# Mutating a helical minibinder against a DUF1871 protein

The site on this target, a DUF1871 domain-containing protein from Bacteroidota, posed a problem of mixed chemistry. Its leucine and isoleucine side chains lay among aspartates and glutamates, so a binder had to cover a greasy surface without cutting the neighbouring carboxylates off from water or polar partners.

Target sequence: MKNIIKGINQILAEWDPLDLGGDISSDEYQSYVPQIMKHIKNEKSLTYCLEQIFINNLETGYDRNNDEHKKKLAAVVEKIIKLQT

Starting sequence of the 93-residue minibinder: SRRERARALGLAISAVRFLEEKMGYPKELAREDREALLNASDEQFVAVARRVLRRLFLFIKDRLPPSKKPEAKKVAQKAFRAVFKILRKLRAQ

Folding the sequences together gives this model.
Amino acid sequence: MKNIIKGINQILAEWDPLDLGGDISSDEYQSYVPQIMKHIKNEKSLTYCLEQIFINNLETGYDRNNDEHKKKLAAVVEKIIKLQT
Amino acid sequence: SRRERARALGLAISAVRFLEEKMGYPKELAREDREALLNASDEQFVAVARRVLRRLFLFIKDRLPPSKKPEAKKVAQKAFRAVFKILRKLRAQ
Repeated sequence: MKNIIKGINQILAEWDPLDLGGDISSDEYQSYVPQIMKHIKNEKSLTYCLEQIFINNLETGYDRNNDEHKKKLAAVVEKIIKLQT
Repeated sequence: SRRERARALGLAISAVRFLEEKMGYPKELAREDREALLNASDEQFVAVARRVLRRLFLFIKDRLPPSKKPEAKKVAQKAFRAVFKILRKLRAQ
């Protein structure tokens, strides 16, 4: 359980969609980990959760109809799901 | 503390002003950001400051040429670190 939480934060910090850099990315994205933890057992709800964070919290301009956006988000979803195996 | 908040506030205002004056950040957004920072309650300051600084980083990432990004990021990062110093103390309680 603790390793999964740290793993999620590391994945988000490495992804760094705002290009915050270094220690700042770890601190900023840590806030979203509890919300993400609620969805780690269901790929579809996890994908939706991350989309909502992108759209509503980070405001990255994520577009569900953009294949490149979906591809990048799916890679993050896959990494998070793999923490459980 | 009030001193840490005052420092973080000053750095955030300076970051907004720097991006407005030197990097093309829109005047109307800069005004909104400064007003939000100055009007934030003590309770809301960290959330407001994080939101403003996230918007500055989006501008840096999406609008600035690569040659200008390092300097703009340094200024915004300094403000963000000051805000997170406050947040870390709140989380430790």

All structures and effects on binding described here were computed, and none was measured.

The binder faced the site with helices 3 and 4. Each variant was made from, and compared with, the best design up to that point, called the baseline. Mutations were carried forward only when a variant became the new baseline.

## Q77I/F84N

The helix 4 pair Q77I/F84N gave a large predicted loss. Binder Q77 had hydrogen-bonded to the backbone of target L20 and touched I24, while binder F84 had rested against target I24, D27 and E28. The variant could not be placed reliably on the target. Losing a hydrogen bond and a hydrophobic ring may both have mattered, but their effects could not be separated.

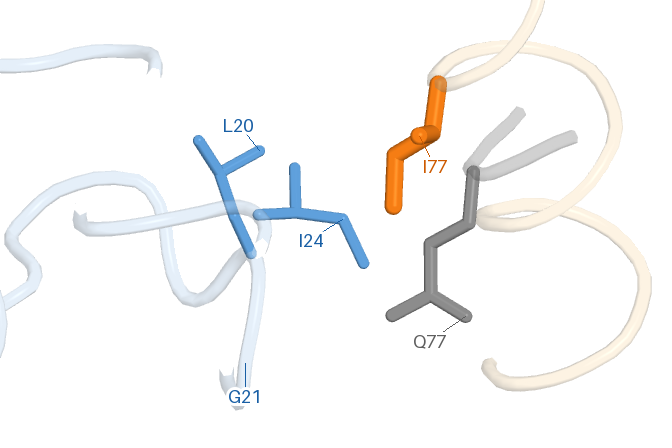
Q77I is shown with the old side chain in gray, the new one in orange, and target L20, G21 and I24 in blue. Here and below, any dashes link polar atoms that lie close in one sampled model; a bond that most other predictions lack is treated as absent in the text.

## R3E

R3E, in helix 1, was predicted to be deleterious. Binder R3 had made no consistent contact with the target, yet with glutamate there the binding mode became uncertain. The contacts did not explain this loss.

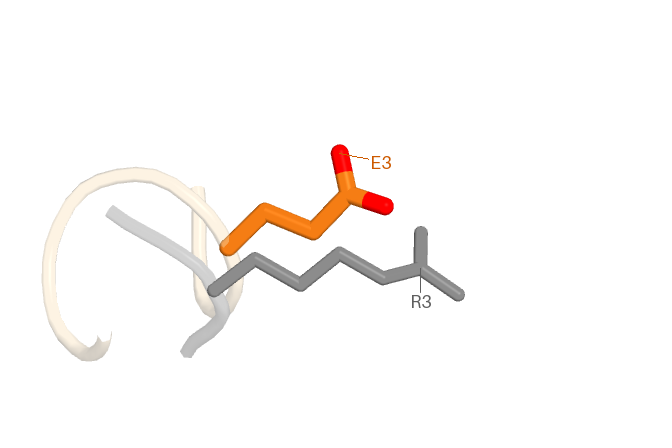
R3E is shown with no target residue near enough to draw.

## R50W/F80W

R50W/F80W made a far poorer predicted binder. On helix 3, R50 had formed a salt bridge with target E28 and a hydrogen bond to S31. On helix 4, F80 had lain against target L20 and I24. No dependable complex emerged with the tryptophans. The lost charge, the added bulk or both could have been responsible.

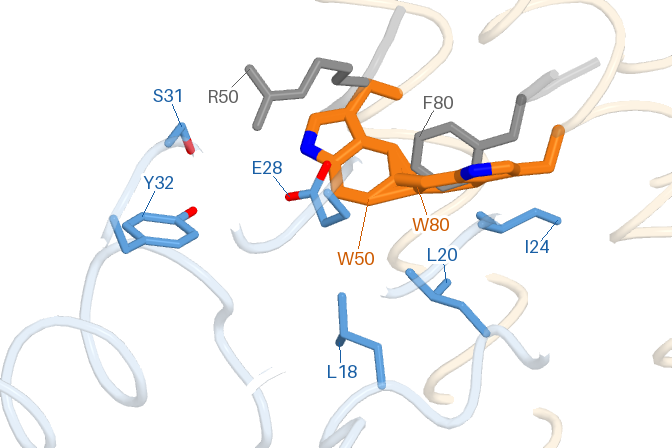
R50W and F80W are shown with target L18, L20, I24, E28, S31 and Y32.

## F84S

F84S was predicted to be about neutral. Where the helix 4 phenylalanine had reached target I24, D27 and E28, serine touched only D27. Binder F80 picked up contact with target E28, and binder R88 with target D27, while binder K73 lost its hydrogen bond to the backbone of target D19. The ring at position 84 appeared dispensable, perhaps because its neighbours compensated.

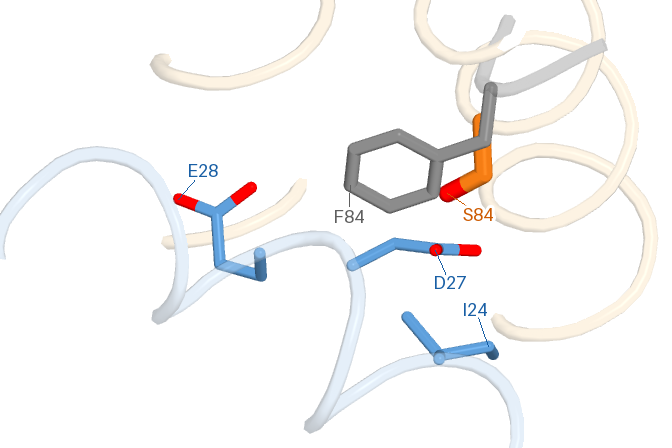
F84S is shown beside target I24, D27 and E28.

## R54S

A large predicted loss followed R54S in helix 3. The arginine had pressed against target L18 and E28, paired with the charge of E28 and hydrogen-bonded to the backbone of N57. With serine, the binder had no well-defined position. So short a side chain probably could replace neither the nonpolar stem nor the charged tip.

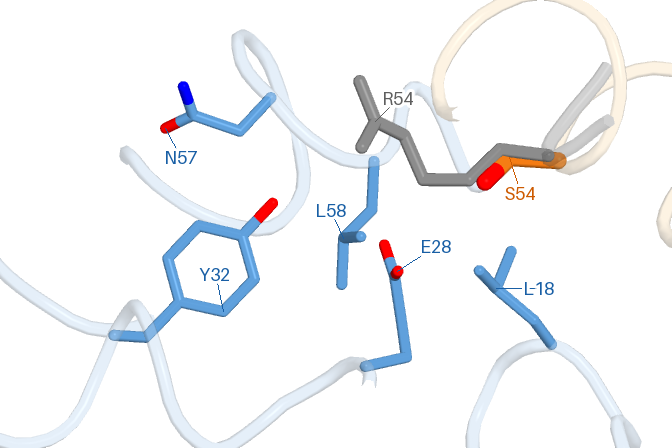
R54S is shown with target L18, E28, Y32, N57 and L58.

## R54T/L58S

R54T/L58S was predicted to be strongly deleterious. Besides removing the arginine that paired with target E28, it replaced binder L58, a turn further along helix 3, which had contacted target L18 and T60. The modelled complex was unreliable. Since replacing R54 alone had already been costly, the part played by L58S remained unknown.

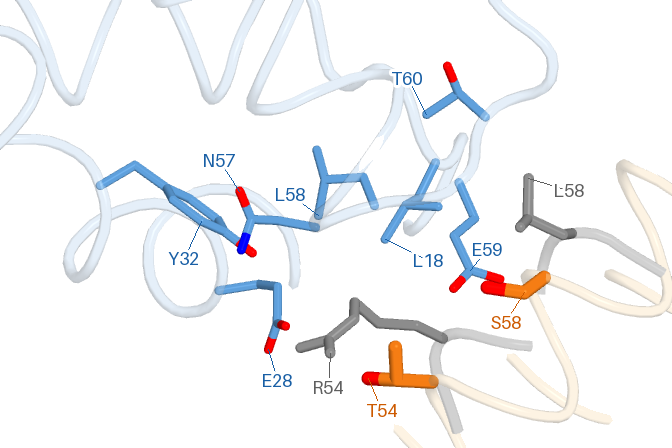
Binder mutations R54T and L58S are shown with target L18, E28, Y32, N57, L58, E59 and T60.

## R50Y

R50Y produced a much poorer predicted binder. The helix 3 arginine had engaged target E28 and S31, and no trustworthy arrangement was found with tyrosine. Tyrosine can donate a hydrogen bond but, like tryptophan, has no positive charge, which suggested that this position needed the salt bridge.

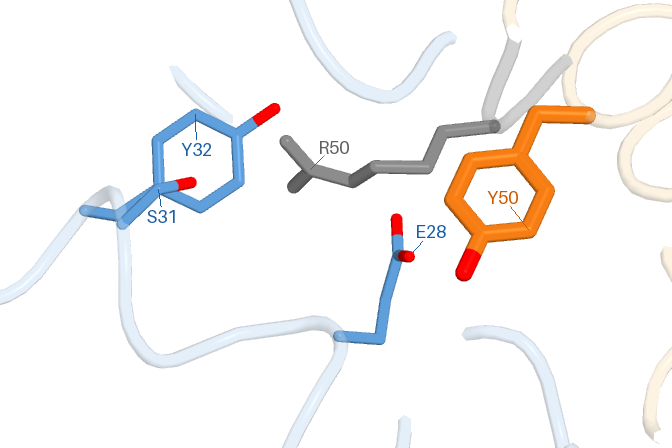
R50Y is shown near target E28, S31 and Y32.

## F84L

F84L gave a predicted gain and became the baseline. Leucine kept the helix 4 contacts with target I24 and D27 but gave up E28, which binder F80 now touched. Binder R54 lost its hydrogen bond to the backbone of target N57. Leucine may have fitted more easily than the ring while preserving the hydrophobic contact with target I24 that serine had lacked.

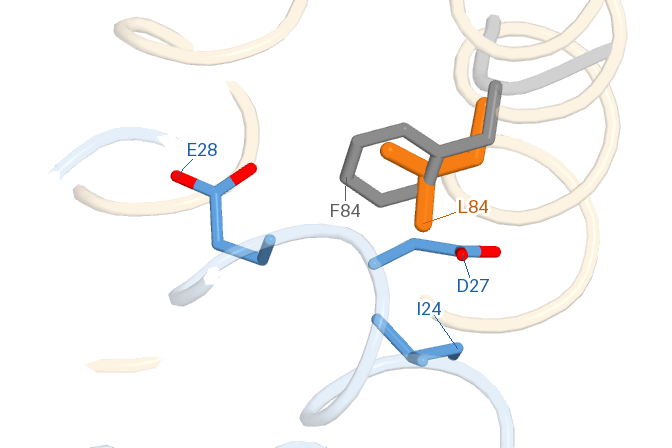
F84L is shown beside target I24, D27 and E28.

## R54K/R88H

R54K/R88H was predicted to be deleterious. On helix 3, lysine retained the packing against target L18 and E28 and the salt bridge to E28. On helix 4, histidine only grazed target D27, with which R88 had formed a salt bridge. Binder R91 also lost its hydrogen bonds to target Q30, S31 and the D27 backbone. The missing contacts pointed toward helix 4, though a cost from lysine could not be excluded.

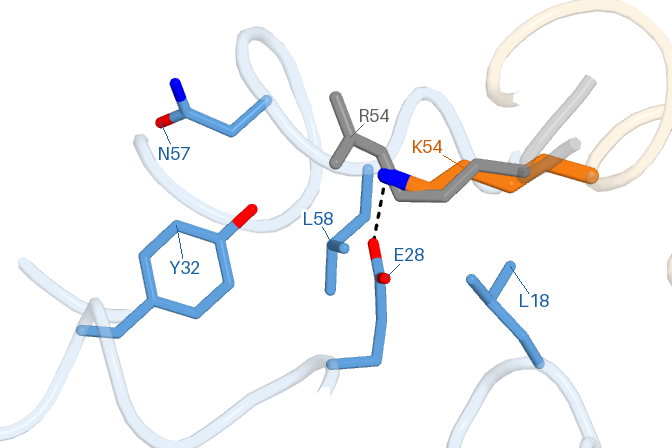
R54K is shown with target L18, E28, Y32, N57 and L58.

## R88H

R88H on its own brought a predicted loss. The packing and salt bridge with target D27 gave way to no lasting contact, and binder R91 lost its hydrogen bond to the backbone of that aspartate. Histidine, shorter than arginine and mostly uncharged at neutral pH, was probably a poor partner for the carboxylate. This mutation could have accounted for much of the preceding loss.

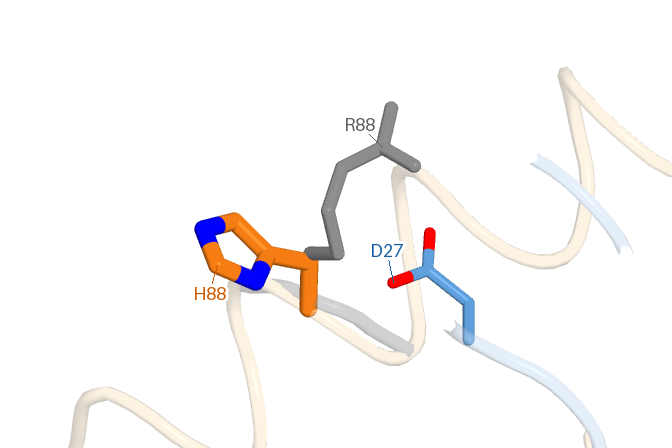
R88H is shown with target D27.

## F80V/R88L

The helix 4 variant F80V/R88L was a far poorer predicted binder. F80 had covered target L20, I24 and E28, and R88 had paired with target D27. The variant's placement was too uncertain to assign new contacts. Valine offers less hydrophobic reach and leucine no charge, so either mutation could have contributed.

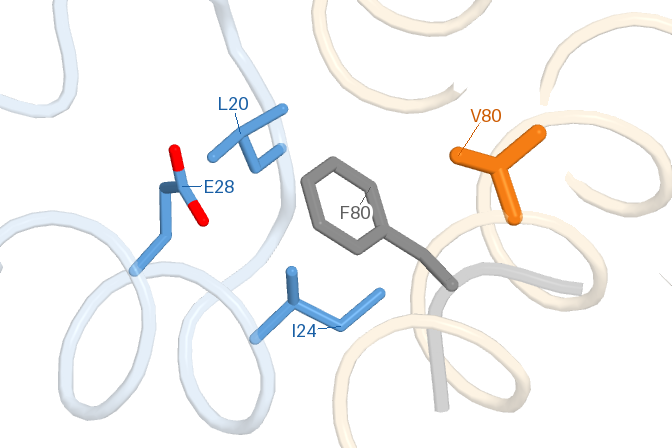
F80V is shown overlaid on the earlier design's pose, with target L20, I24 and E28.

## K61L

K61L, in helix 3, led to a large predicted loss. Lysine had leaned on target L18, and the leucine variant had no reliable binding mode. That contact alone did not explain the result, since leucine can also pack. Lysine's length and charge may have suited a target loop that also carried the acidic D19.

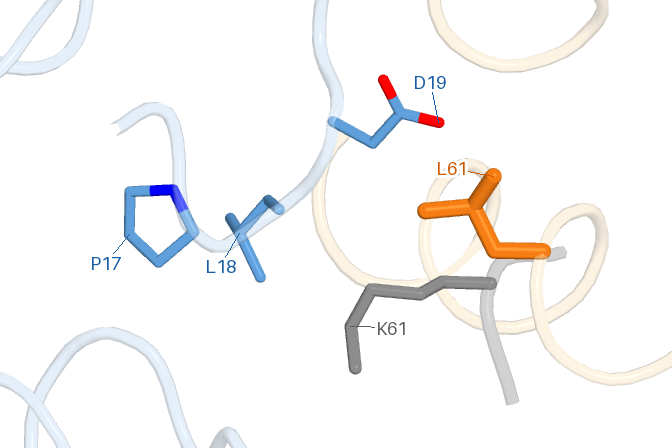
K61L is shown overlaid on the earlier design's pose, with target P17, L18 and D19.

## D33H/Q77E

D33H/Q77E was predicted to be beneficial, and both mutations joined F84L in the baseline. Position 33, in helix 2, had no persistent target contact before or after. On helix 4, E77 stayed against target I24 but lost the hydrogen bond that glutamine had made to the L20 backbone. Binder R51 gained a salt bridge with target E59, and binder R54 gained hydrogen bonds to target Y32 and the N57 backbone. The benefit may have come indirectly through helix 3, and neither mutation could be credited alone.

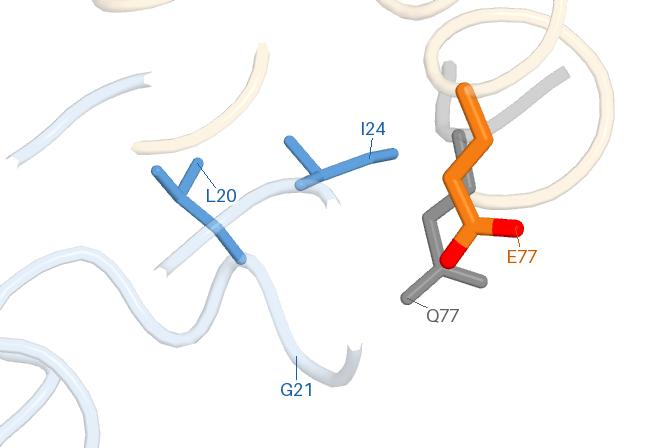
Q77E is shown near target L20, G21 and I24.

## L84I/R91H

L84I/R91H caused a large predicted loss. On helix 4, L84 had touched target I24 and D27, while R91 had hydrogen-bonded to target Q30, S31 and the D27 backbone and lain along Q30. The variant could not be positioned with confidence. Isoleucine's branching near the backbone or histidine's shorter reach might have been the cause.

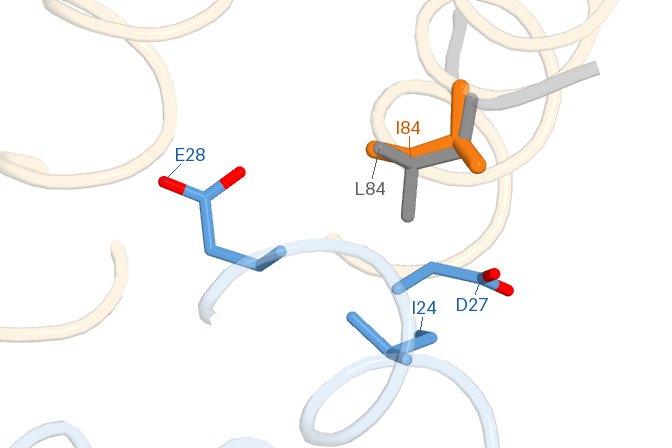
L84I is shown beside target I24, D27 and E28.

## K61R

With K61R, the design was a poorer predicted binder. In this baseline, the helix 3 lysine contacted target L18 and D19. Arginine kept D19 and hydrogen-bonded to the backbone of target P17, but left L18. Binder R54 gained contact with target L58 and lost its hydrogen bond to Y32. Positive charge alone seemed insufficient at position 61, where the slimmer lysine may have fitted better.

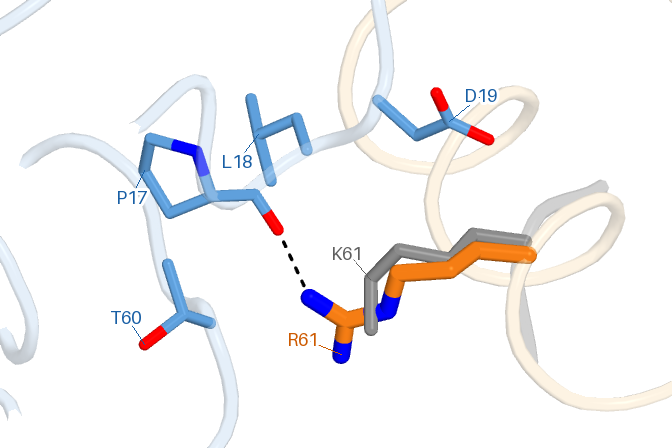
K61R is shown with target P17, L18, D19 and T60.

## F57M

F57M, in helix 3, was predicted to be deleterious. Methionine touched target L20 as phenylalanine had, but binder F80 lost contact with that leucine, and binder R51 lost its salt bridge to target E59. The rigid ring may have organized the surrounding interface better than a flexible chain could.

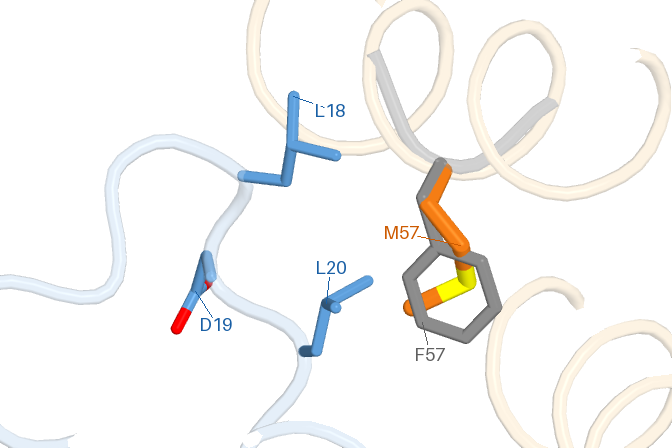
F57M is shown near target L18, D19 and L20.

## V52A

V52A yielded a predicted gain and was carried into the baseline. Neither valine nor alanine at this helix 3 position made sustained contact with the target, so the contacts offered no explanation. Alanine's greater helix propensity may have steadied the segment bearing binder R50, R51 and R54.

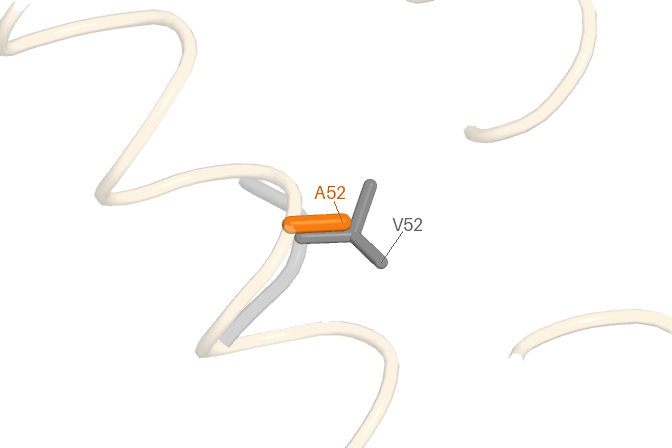
V52A is shown with no target residue near enough to draw.

## F80I

F80I was predicted to be strongly deleterious. The helix 4 phenylalanine had spanned target L20, I24 and E28, whereas isoleucine reached only I24. Binder R54 lost its hydrogen bond to target Y32, and binder R55 and K61 stopped packing against target E59 and L18, respectively. A new hydrogen bond from binder R50 to the backbone of target E28 did not compensate. The position apparently needed the ring's shape and reach as well as its hydrophobicity.

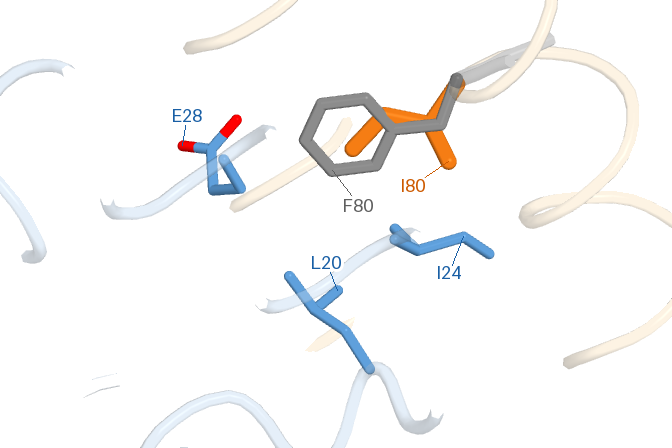
F80I is shown with target L20, I24 and E28.

## R17E

R17E left predicted binding about unchanged and was not kept. Neither side chain at this helix 1 position had a regular contact with the target, consistent with the neutral outcome.

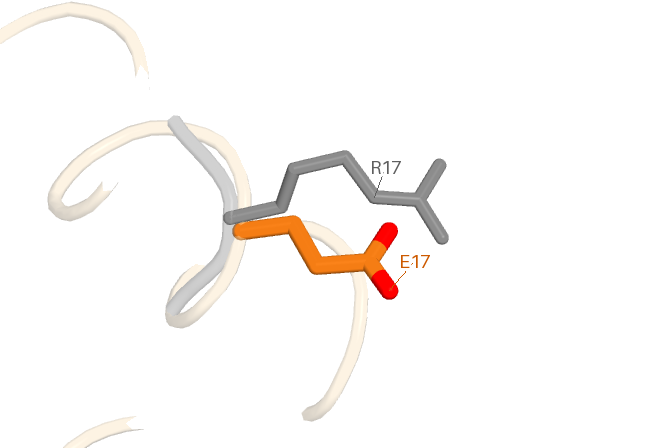
R17E is shown with no target residue near enough to draw.

## D33H/V52A/Q77E/F84L and the needs of the site

The best design overall carried D33H/V52A/Q77E/F84L. It was a far better predicted binder than the starting design, and its interface was modelled with confidence.

Final sequence: SRRERARALGLAISAVRFLEEKMGYPKELAREHREALLNASDEQFVAVARRALRRLFLFIKDRLPPSKKPEAKKVAEKAFRAVLKILRKLRAQ

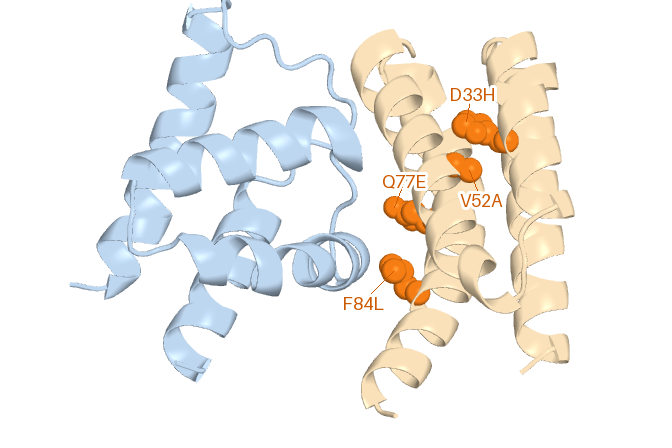
The final complex is shown with the target in pale blue, the binder in pale orange and the side chains that differ from the start as orange spheres.

The predictions favored a closely fitted hydrophobic centre over target L18, L20 and I24, supplied by binder F57, L58, F80 and L84. Phenylalanine was preferred to methionine at position 57 and strongly preferred to isoleucine at 80, whereas leucine did better than phenylalanine or serine at 84. Binder L58 was never mutated alone. Away from the contacts, alanine was favored at 52, while H33 and the interface residue E77 were supported only as a pair.

Around that centre, the predictions favored long, positively charged side chains: binder R50 and R54 at target E28, binder R88 at target D27, and lysine specifically at binder position 61, beside target L18 and D19. Binder R51, R55, K73 and R81 added salt bridges and R91 added hydrogen bonds, although their individual value was not tested. The changes to avoid, by these predictions, were shortening or neutralizing the basic side chains that faced the target's acids, and replacing the rings at binder positions 57 and 80 with nonaromatic side chains.